The binder covers a patch of human Hikeshi, a nuclear import carrier for Hsp70, where several short stretches of strand meet the N-terminus and neighboring loops. The surface mixes nonpolar side chains, exposed backbone and a pair of acidic residues.

Target sequence: MFGCLVAGRLVQTAAQQVAEDKFVFDLPDYESINHVVVFMLGTIPFPEGMGGSVYFSYPDSNGMPVWQLLGFVTNGKPSAIFKISGLKSGEGSQHPFGAMNIVRTPSVAQIGISVELLDSMAQQTPVGNAAVSSVDSFTQFTQKMLDNFYNFASSFAVSQAQMTPSPSEMFIPANVVLKWYENFQRRLAQNPLFW

Starting design, an 83-residue minibinder: SVEELALEIRLALEYVQRIYERAKKLLEQGDVEKALRRLQLAYKWAKIALERAQELGLTELIEEAQELIQQIEELMEKIRESQ

Co-folded model of the target and the binder:
Amino acid sequence: MFGCLVAGRLVQTAAQQVAEDKFVFDLPDYESINHVVVFMLGTIPFPEGMGGSVYFSYPDSNGMPVWQLLGFVTNGKPSAIFKISGLKSGEGSQHPFGAMNIVRTPSVAQIGISVELLDSMAQQTPVGNAAVSSVDSFTQFTQKMLDNFYNFASSFAVSQAQMTPSPSEMFIPANVVLKWYENFQRRLAQNPLFW
Amino acid sequence: SVEELALEIRLALEYVQRIYERAKKLLEQGDVEKALRRLQLAYKWAKIALERAQELGLTELIEEAQELIQQIEELMEKIRESQ
Repeated sequence: MFGCLVAGRLVQTAAQQVAEDKFVFDLPDYESINHVVVFMLGTIPFPEGMGGSVYFSYPDSNGMPVWQLLGFVTNGKPSAIFKISGLKSGEGSQHPFGAMNIVRTPSVAQIGISVELLDSMAQQTPVGNAAVSSVDSFTQFTQKMLDNFYNFASSFAVSQAQMTPSPSEMFIPANVVLKWYENFQRRLAQNPLFW
Repeated sequence: SVEELALEIRLALEYVQRIYERAKKLLEQGDVEKALRRLQLAYKWAKIALERAQELGLTELIEEAQELIQQIEELMEKIRESQ
């Protein structure tokens, strides 16, 4: 179903179910994280007409968990990269629920995925803009992410290529993934901001 | 690998099982509409998991998915008969 990737860390593929339609990945040492990738593993898609709203949660200065909408993943857009570094620095005063005497949670953030109707998702506005903090930092993250994504996707491509496709399903050959990877790396080396 | 695909299907069925158990608790509380919405979600995911398990020939997961679908269908039918 869901995967969560941070550059230089192992991919997480076993989300904790915290409600029937809500799934969470823990992000320890979240202050060192600038970007996170959320994606569908590919075997179990969203049901028809549904998708995932992706949230970031961290403990604020009041000790309350703050949930902020980062964006979306869908069957049509099954992966997304989110910048979270700017969210961690600006959030201390924007808590909507100030519960009295709440103890500050540990320094573990969370990525939350809420499975929702596509129509409901279309009415939501993500917070925060993806911005490159510096060219070198973003380029390094992107290289590590591309390497991890290519290795991950290549391990799945052989198994999916053995499946009998339906007329409405689209599949990609493994060599197309390699071509995309090589082309993206070359373009990124020439212009780190071409994306 | 087949093992990684089987793990994803098993995890999905574990999620479905938890949705089913929560729906039963909602019915005990009299919250029929919320319970039915959860069961409809559980049903959709279980059917997808069954289809993927069948495509891969994963007999244990096929049987687990079929049993869970039957439980969900029976509970949804119970709700319709009581309305």

All structures here are computed, and the effect of each mutation is inferred from those predictions, not measured.

Two binder helices face the target. On helix 1, E8 hydrogen bonds to the backbone of target M1, T43 and I44, while A12 rests against target M1 and I44, and Y15 lies on target M1, Q17 and F23. On helix 2, W45 sits against target M1, P47 and V115, with L41, K44, I48 and R52 extending the contact. Each trial mutates the working design, the best so far, and is compared with it.

Trial 1 is L7E+I19M, both on helix 1. Binder L7 has no steady contact with the target, and I19 rests against target E20. Affinity is expected to stay about the same, so the starting design remains the working design. E7 finds no partner either, and M19 keeps the contact with target E20. One nonpolar side chain can apparently stand in for another at position 19.

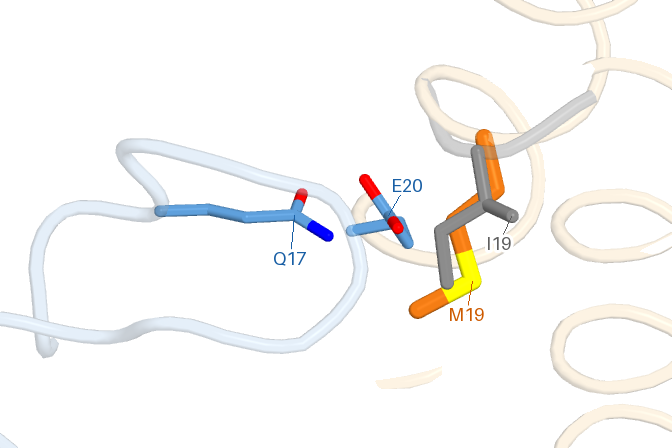
Binder I19M beside target Q17 and E20, with the old side chain in gray, the new one in orange and target residues in blue. Dashes in these pictures mark polar contacts in a single prediction; only those that persist from model to model count as bonds in the text.

Trial 2, E4W+I19N, changes the same isoleucine next to target E20, along with a helix 1 glutamate that has no lasting contact. The pair is expected to reduce affinity and is dropped. N19 still touches target E20 and hydrogen bonds to target Q17. W4 reaches target F149 and W180, outside the original patch, while binder L11 leaves target A14 and binder R38 loses its salt bridge to target E20. The new contacts may come at the price of a shifted fit, though neither mutation can be singled out.

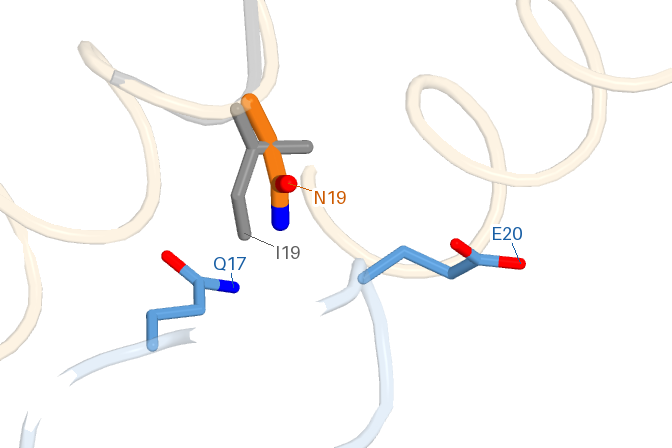
Binder I19N with target Q17 and E20, the earlier binder superimposed on the new pose.

Trial 3 is R22Y+L41N. Binder R22, on helix 1, only grazes target E20, and binder L41, on helix 2, lies against target M50. The variant is expected to be a far weaker binder and is discarded. It cannot be placed on the target with confidence, so there are no new contacts to read. A polar amide would plausibly be a poor substitute for leucine against methionine, but the tyrosine may also contribute.

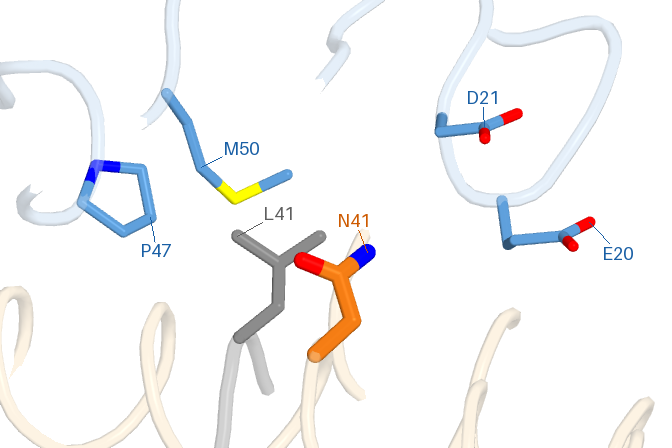
Binder L41N with target E20, D21, P47 and M50.

Trial 4 combines L7E+E14Y on helix 1, where L7 is free of steady contacts and E14 just brushes target Q17. These mutations are expected to enhance affinity, and both enter the working design. Neither new side chain holds a contact with the target, although binder R18 gains a hydrogen bond to the backbone of target Q17. Any benefit seems indirect, and the contacts do not readily explain it.

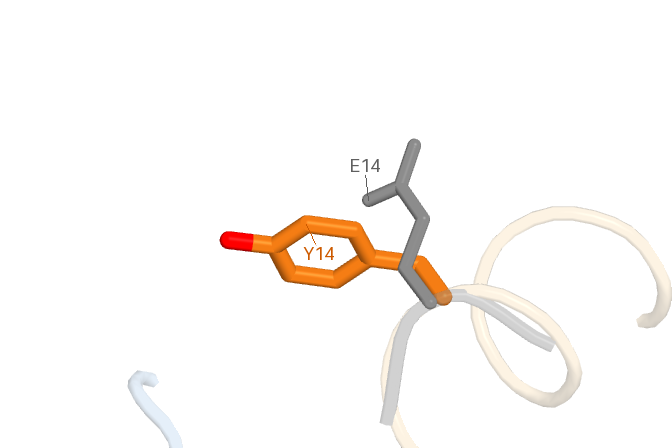
Binder E14Y, with no target residue near enough to draw.

Trial 5 makes the single mutation R37W, at a helix 2 arginine with no regular partner on the target. A weaker binder is expected, and R37 stays. The tryptophan lies against target D21, but binder E8 loses its packing against target M1 and I44, and R18 loses its backbone hydrogen bond. A bulky ring probably gains little beside a carboxylate and may disturb the fit elsewhere.

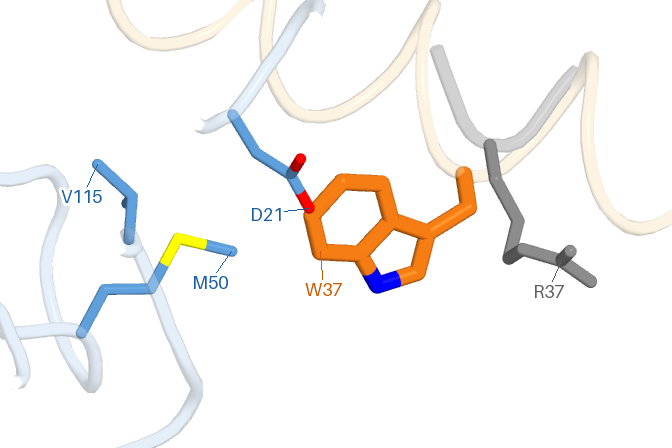
Binder R37W with target D21, M50 and V115.

Trial 6 is Y14E+R22Y. Binder Y14 has no steady contact, while R22 skims the target from Q17 to E20. The combination is expected to reduce affinity and is not kept. Y22 settles against target E20, E14 stays unengaged, binder L41 loses touch with target E20, and the R18 hydrogen bond disappears again. Both trials containing R22Y fare poorly, which hints that arginine suits this acidic neighborhood better, but neither tests that mutation alone.

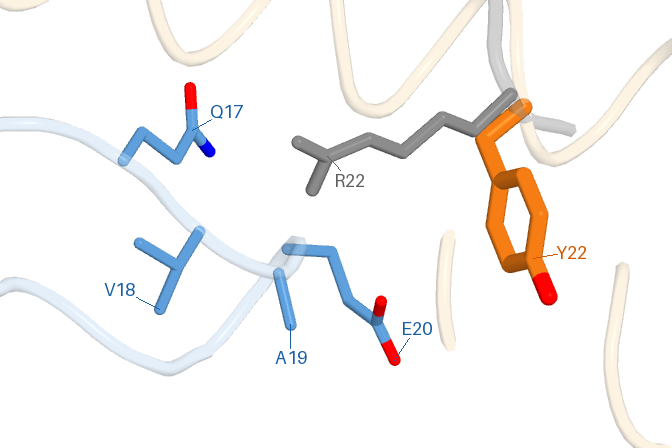
Binder R22Y alongside target Q17, V18, A19 and E20.

Trial 7 introduces A12V+W45M+A49I. In the working design, A12 touches target M1 and I44, and A49, on helix 2, is only just within reach of I44. W45 contacts target M1, F23, P47 and V115 and hydrogen bonds to the backbone of target P45. This set is expected to reduce affinity sharply and is rejected. Of the tryptophan's partners, M45 retains only M1, while V12 and I49 add none. Binder Y15 also loses target M1, and a new salt bridge from R22 to target E20 does not compensate. Losing the broad indole ring and its hydrogen bond donor is a likely cause, though crowding at the two former alanines could matter too.

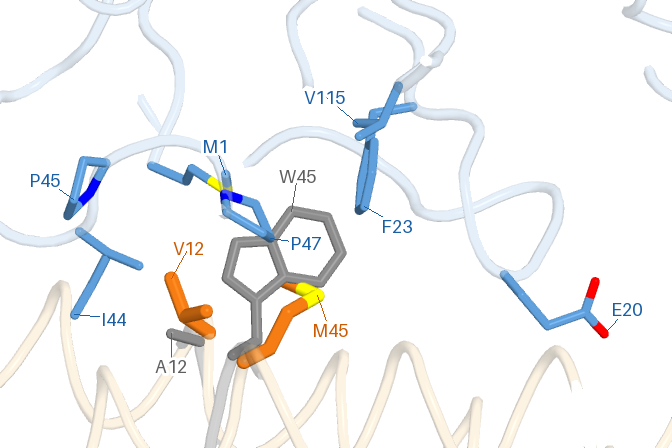
Binder W45M and A12V among target M1, E20, F23, I44, P45, P47 and V115.

Trial 8, L26R+K34R, changes one residue on each helix, neither in steady contact with the target. The result is expected to be a stronger binder and becomes the working design. R26 forms a salt bridge with target E20, and R22 now packs against that glutamate, while R34 remains unpaired. Binder R38 moves its salt bridge from target E20 to D21, which brings it near the positive charge of target K22. The added charge pair at position 26 is the most direct explanation, although the two mutations are not tested separately.

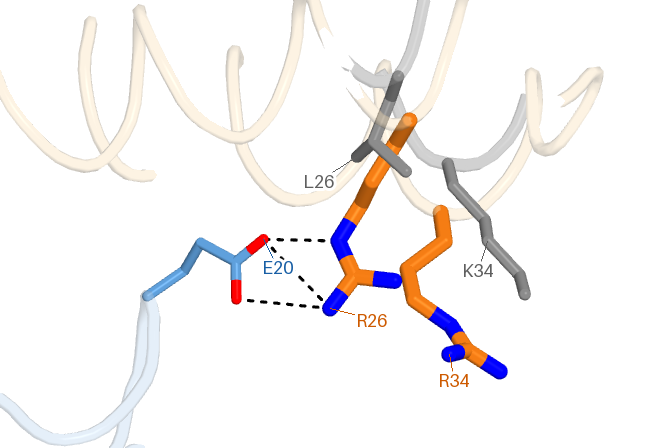
Binder L26R and K34R with target E20.

Trial 9 tests Y14E alone, restoring the original glutamate where the tyrosine has no steady target contact. Little change in affinity is expected, and the working design keeps Y14. E14 has no partner either. Binder R18 and R22 lose hydrogen bonds to the backbone of target Q17 and A19, respectively, and A12 loses target M1. The tyrosine therefore seems dispensable in this background, a reason for caution about crediting it with the gain in trial 4.

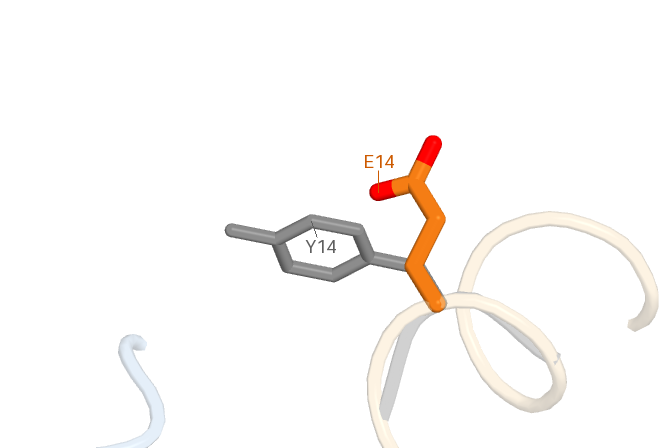
Binder Y14E, with no target residue close enough to be shown.

Trial 10 is R18Q, at a helix 1 arginine that lies against target Q17 and hydrogen bonds to its backbone. The variant is expected to bind about as well as the working design, which is left unchanged. The shorter glutamine hardly reaches Q17. Binder Y15 loses its backbone hydrogen bond to the same residue, and I48 loses target I44. As in trial 9, the hydrogen bond from R18 appears to be worth little.

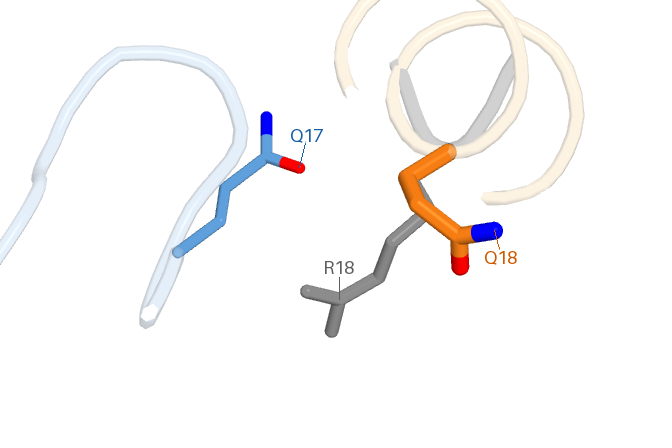
Binder R18Q next to target Q17.

Trial 11 makes R38A on helix 2. The arginine packs against target E20 and pairs with target D21, while also sitting close to target K22. The mutation is expected to enhance affinity and is carried forward. A38 still touches E20, but the salt bridge and the close approach of like charges are both gone, as is the backbone hydrogen bond between Y15 and target Q17. Relief of repulsion probably outweighs the lost ion pair, particularly with R26 already supplying a positive charge to this loop.

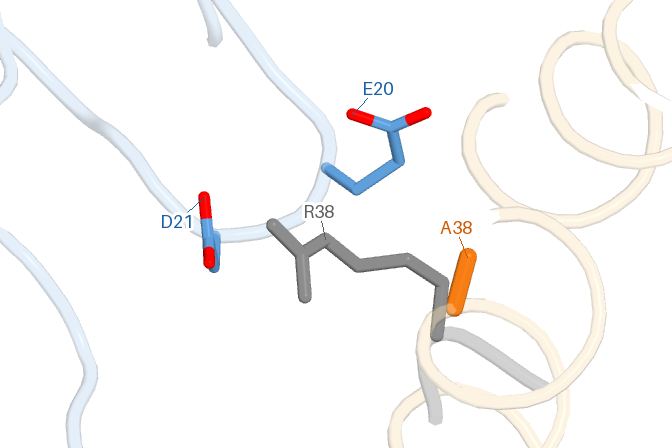
Binder R38A beside target E20 and D21.

Trial 12 is A12V+R52V. Binder A12 lies against target M1 and I44, and R52, on helix 2, rests on target T43 and hydrogen bonds to its backbone. A much weaker binder is expected, so neither mutation is kept. No reliable placement on the target emerges. A valine side chain cannot supply the arginine's hydrogen bond, and its branching may crowd position 12. A12V appears in both this trial and trial 7, but always with other mutations, so its share of the losses is uncertain.

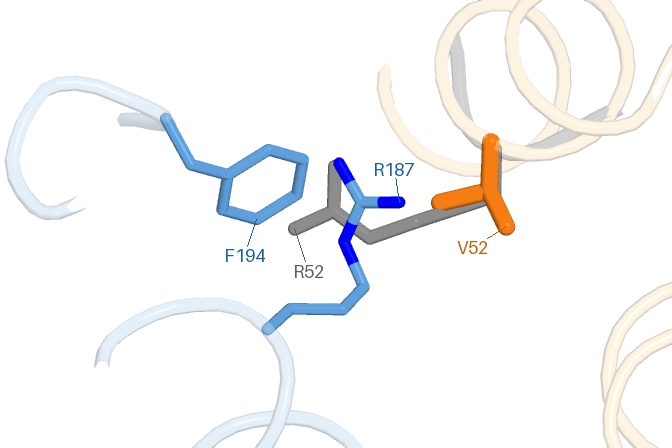
Binder R52V with target R187 and F194, the earlier binder overlaid on the new pose.

Trial 13 applies L11Y+Y14E+V16I to helix 1. Of the three old residues, only L11 has a steady contact, with target A14. Together the mutations are expected to reduce affinity, and the working design stands. None of the new side chains holds a target contact. Binder E8 loses its hydrogen bond to target M1 and its packing against target I44, and R18 loses its backbone bond. Since Y14E alone is roughly neutral in trial 9, suspicion falls on the larger ring at position 11 or the added bulk at position 16.

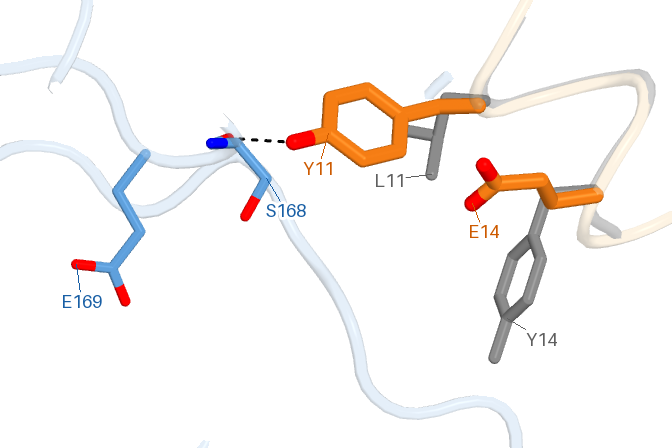
Binder L11Y and Y14E with target S168 and E169, the earlier binder aligned to the new pose.

Trial 14 is E8L. This helix 1 glutamate hydrogen bonds to the backbone of target M1, T43 and I44 and to the T43 side chain, and it packs against all three residues and target L41. The mutation is expected to reduce affinity greatly and is set aside. L8 keeps only the contact with target L41. Binder I9 leaves target T43, binder L41 leaves target M50, and the start of helix 1 meets target S159 and A174, suggesting a displaced binder. Leucine is similar in size to glutamate but its side chain accepts no hydrogen bonds, so the carboxylate is probably what holds the helix in place.

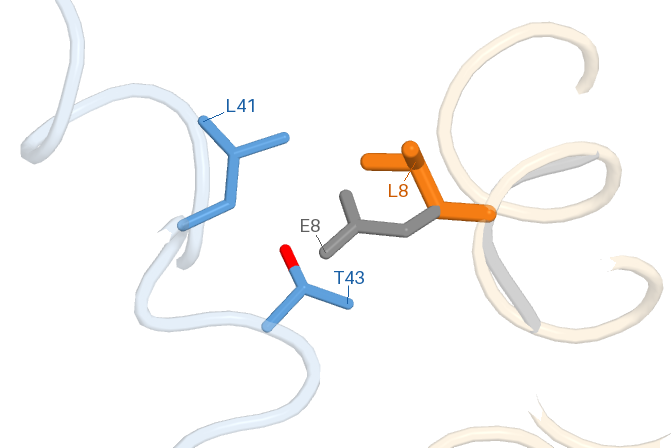
Binder E8L with target L41 and T43, the earlier binder superimposed on the new pose.

The best design overall comes from trial 11. It carries L7E+E14Y+L26R+K34R+R38A and is expected to be a far stronger binder than the starting design, with a confidently predicted interface.

Final sequence: SVEELAEEIRLALYYVQRIYERAKKRLEQGDVERALRALQLAYKWAKIALERAQELGLTELIEEAQELIQQIEELMEKIRESQ

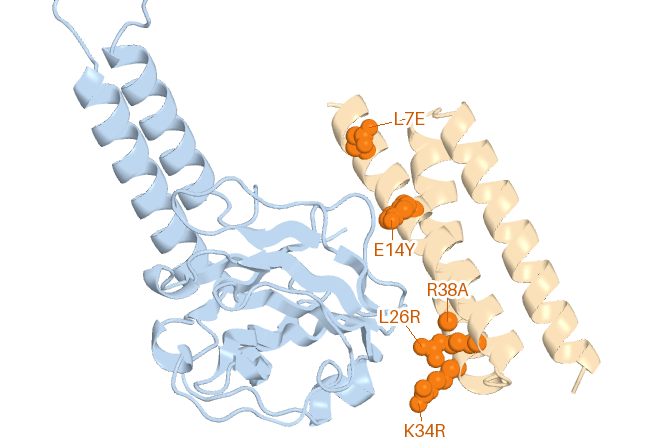
The whole final complex, with the target in pale blue, the binder in pale orange and side chains that differ from the start as orange spheres.

Against this surface of Hikeshi, the predictions favor a glutamate at binder position 8 to engage the backbone of target M1, T43 and I44, a preference tested by a single mutation. They also favor keeping a tryptophan at 45 across target M1, F23, P47 and V115, a small residue at 12, leucines at 11 and 41, and an arginine at 52 beside target T43, though that evidence comes from combined mutations. Binder Y15 and I48 sit in the same interface but are untested.

Around target E20 and D21, the placement of charge seems to matter more than its amount. The favored arrangement has arginines at binder positions 22 and 26 and an alanine at 38, where a long positive side chain can approach target K22. Binder positions 14 and 18 tolerate the single substitutions tried, and 19 appears to accept methionine. The predictions argue against a leucine at 8, a tryptophan at 37, and combinations that add peripheral bulk while loosening the contacts around target M1 and I44.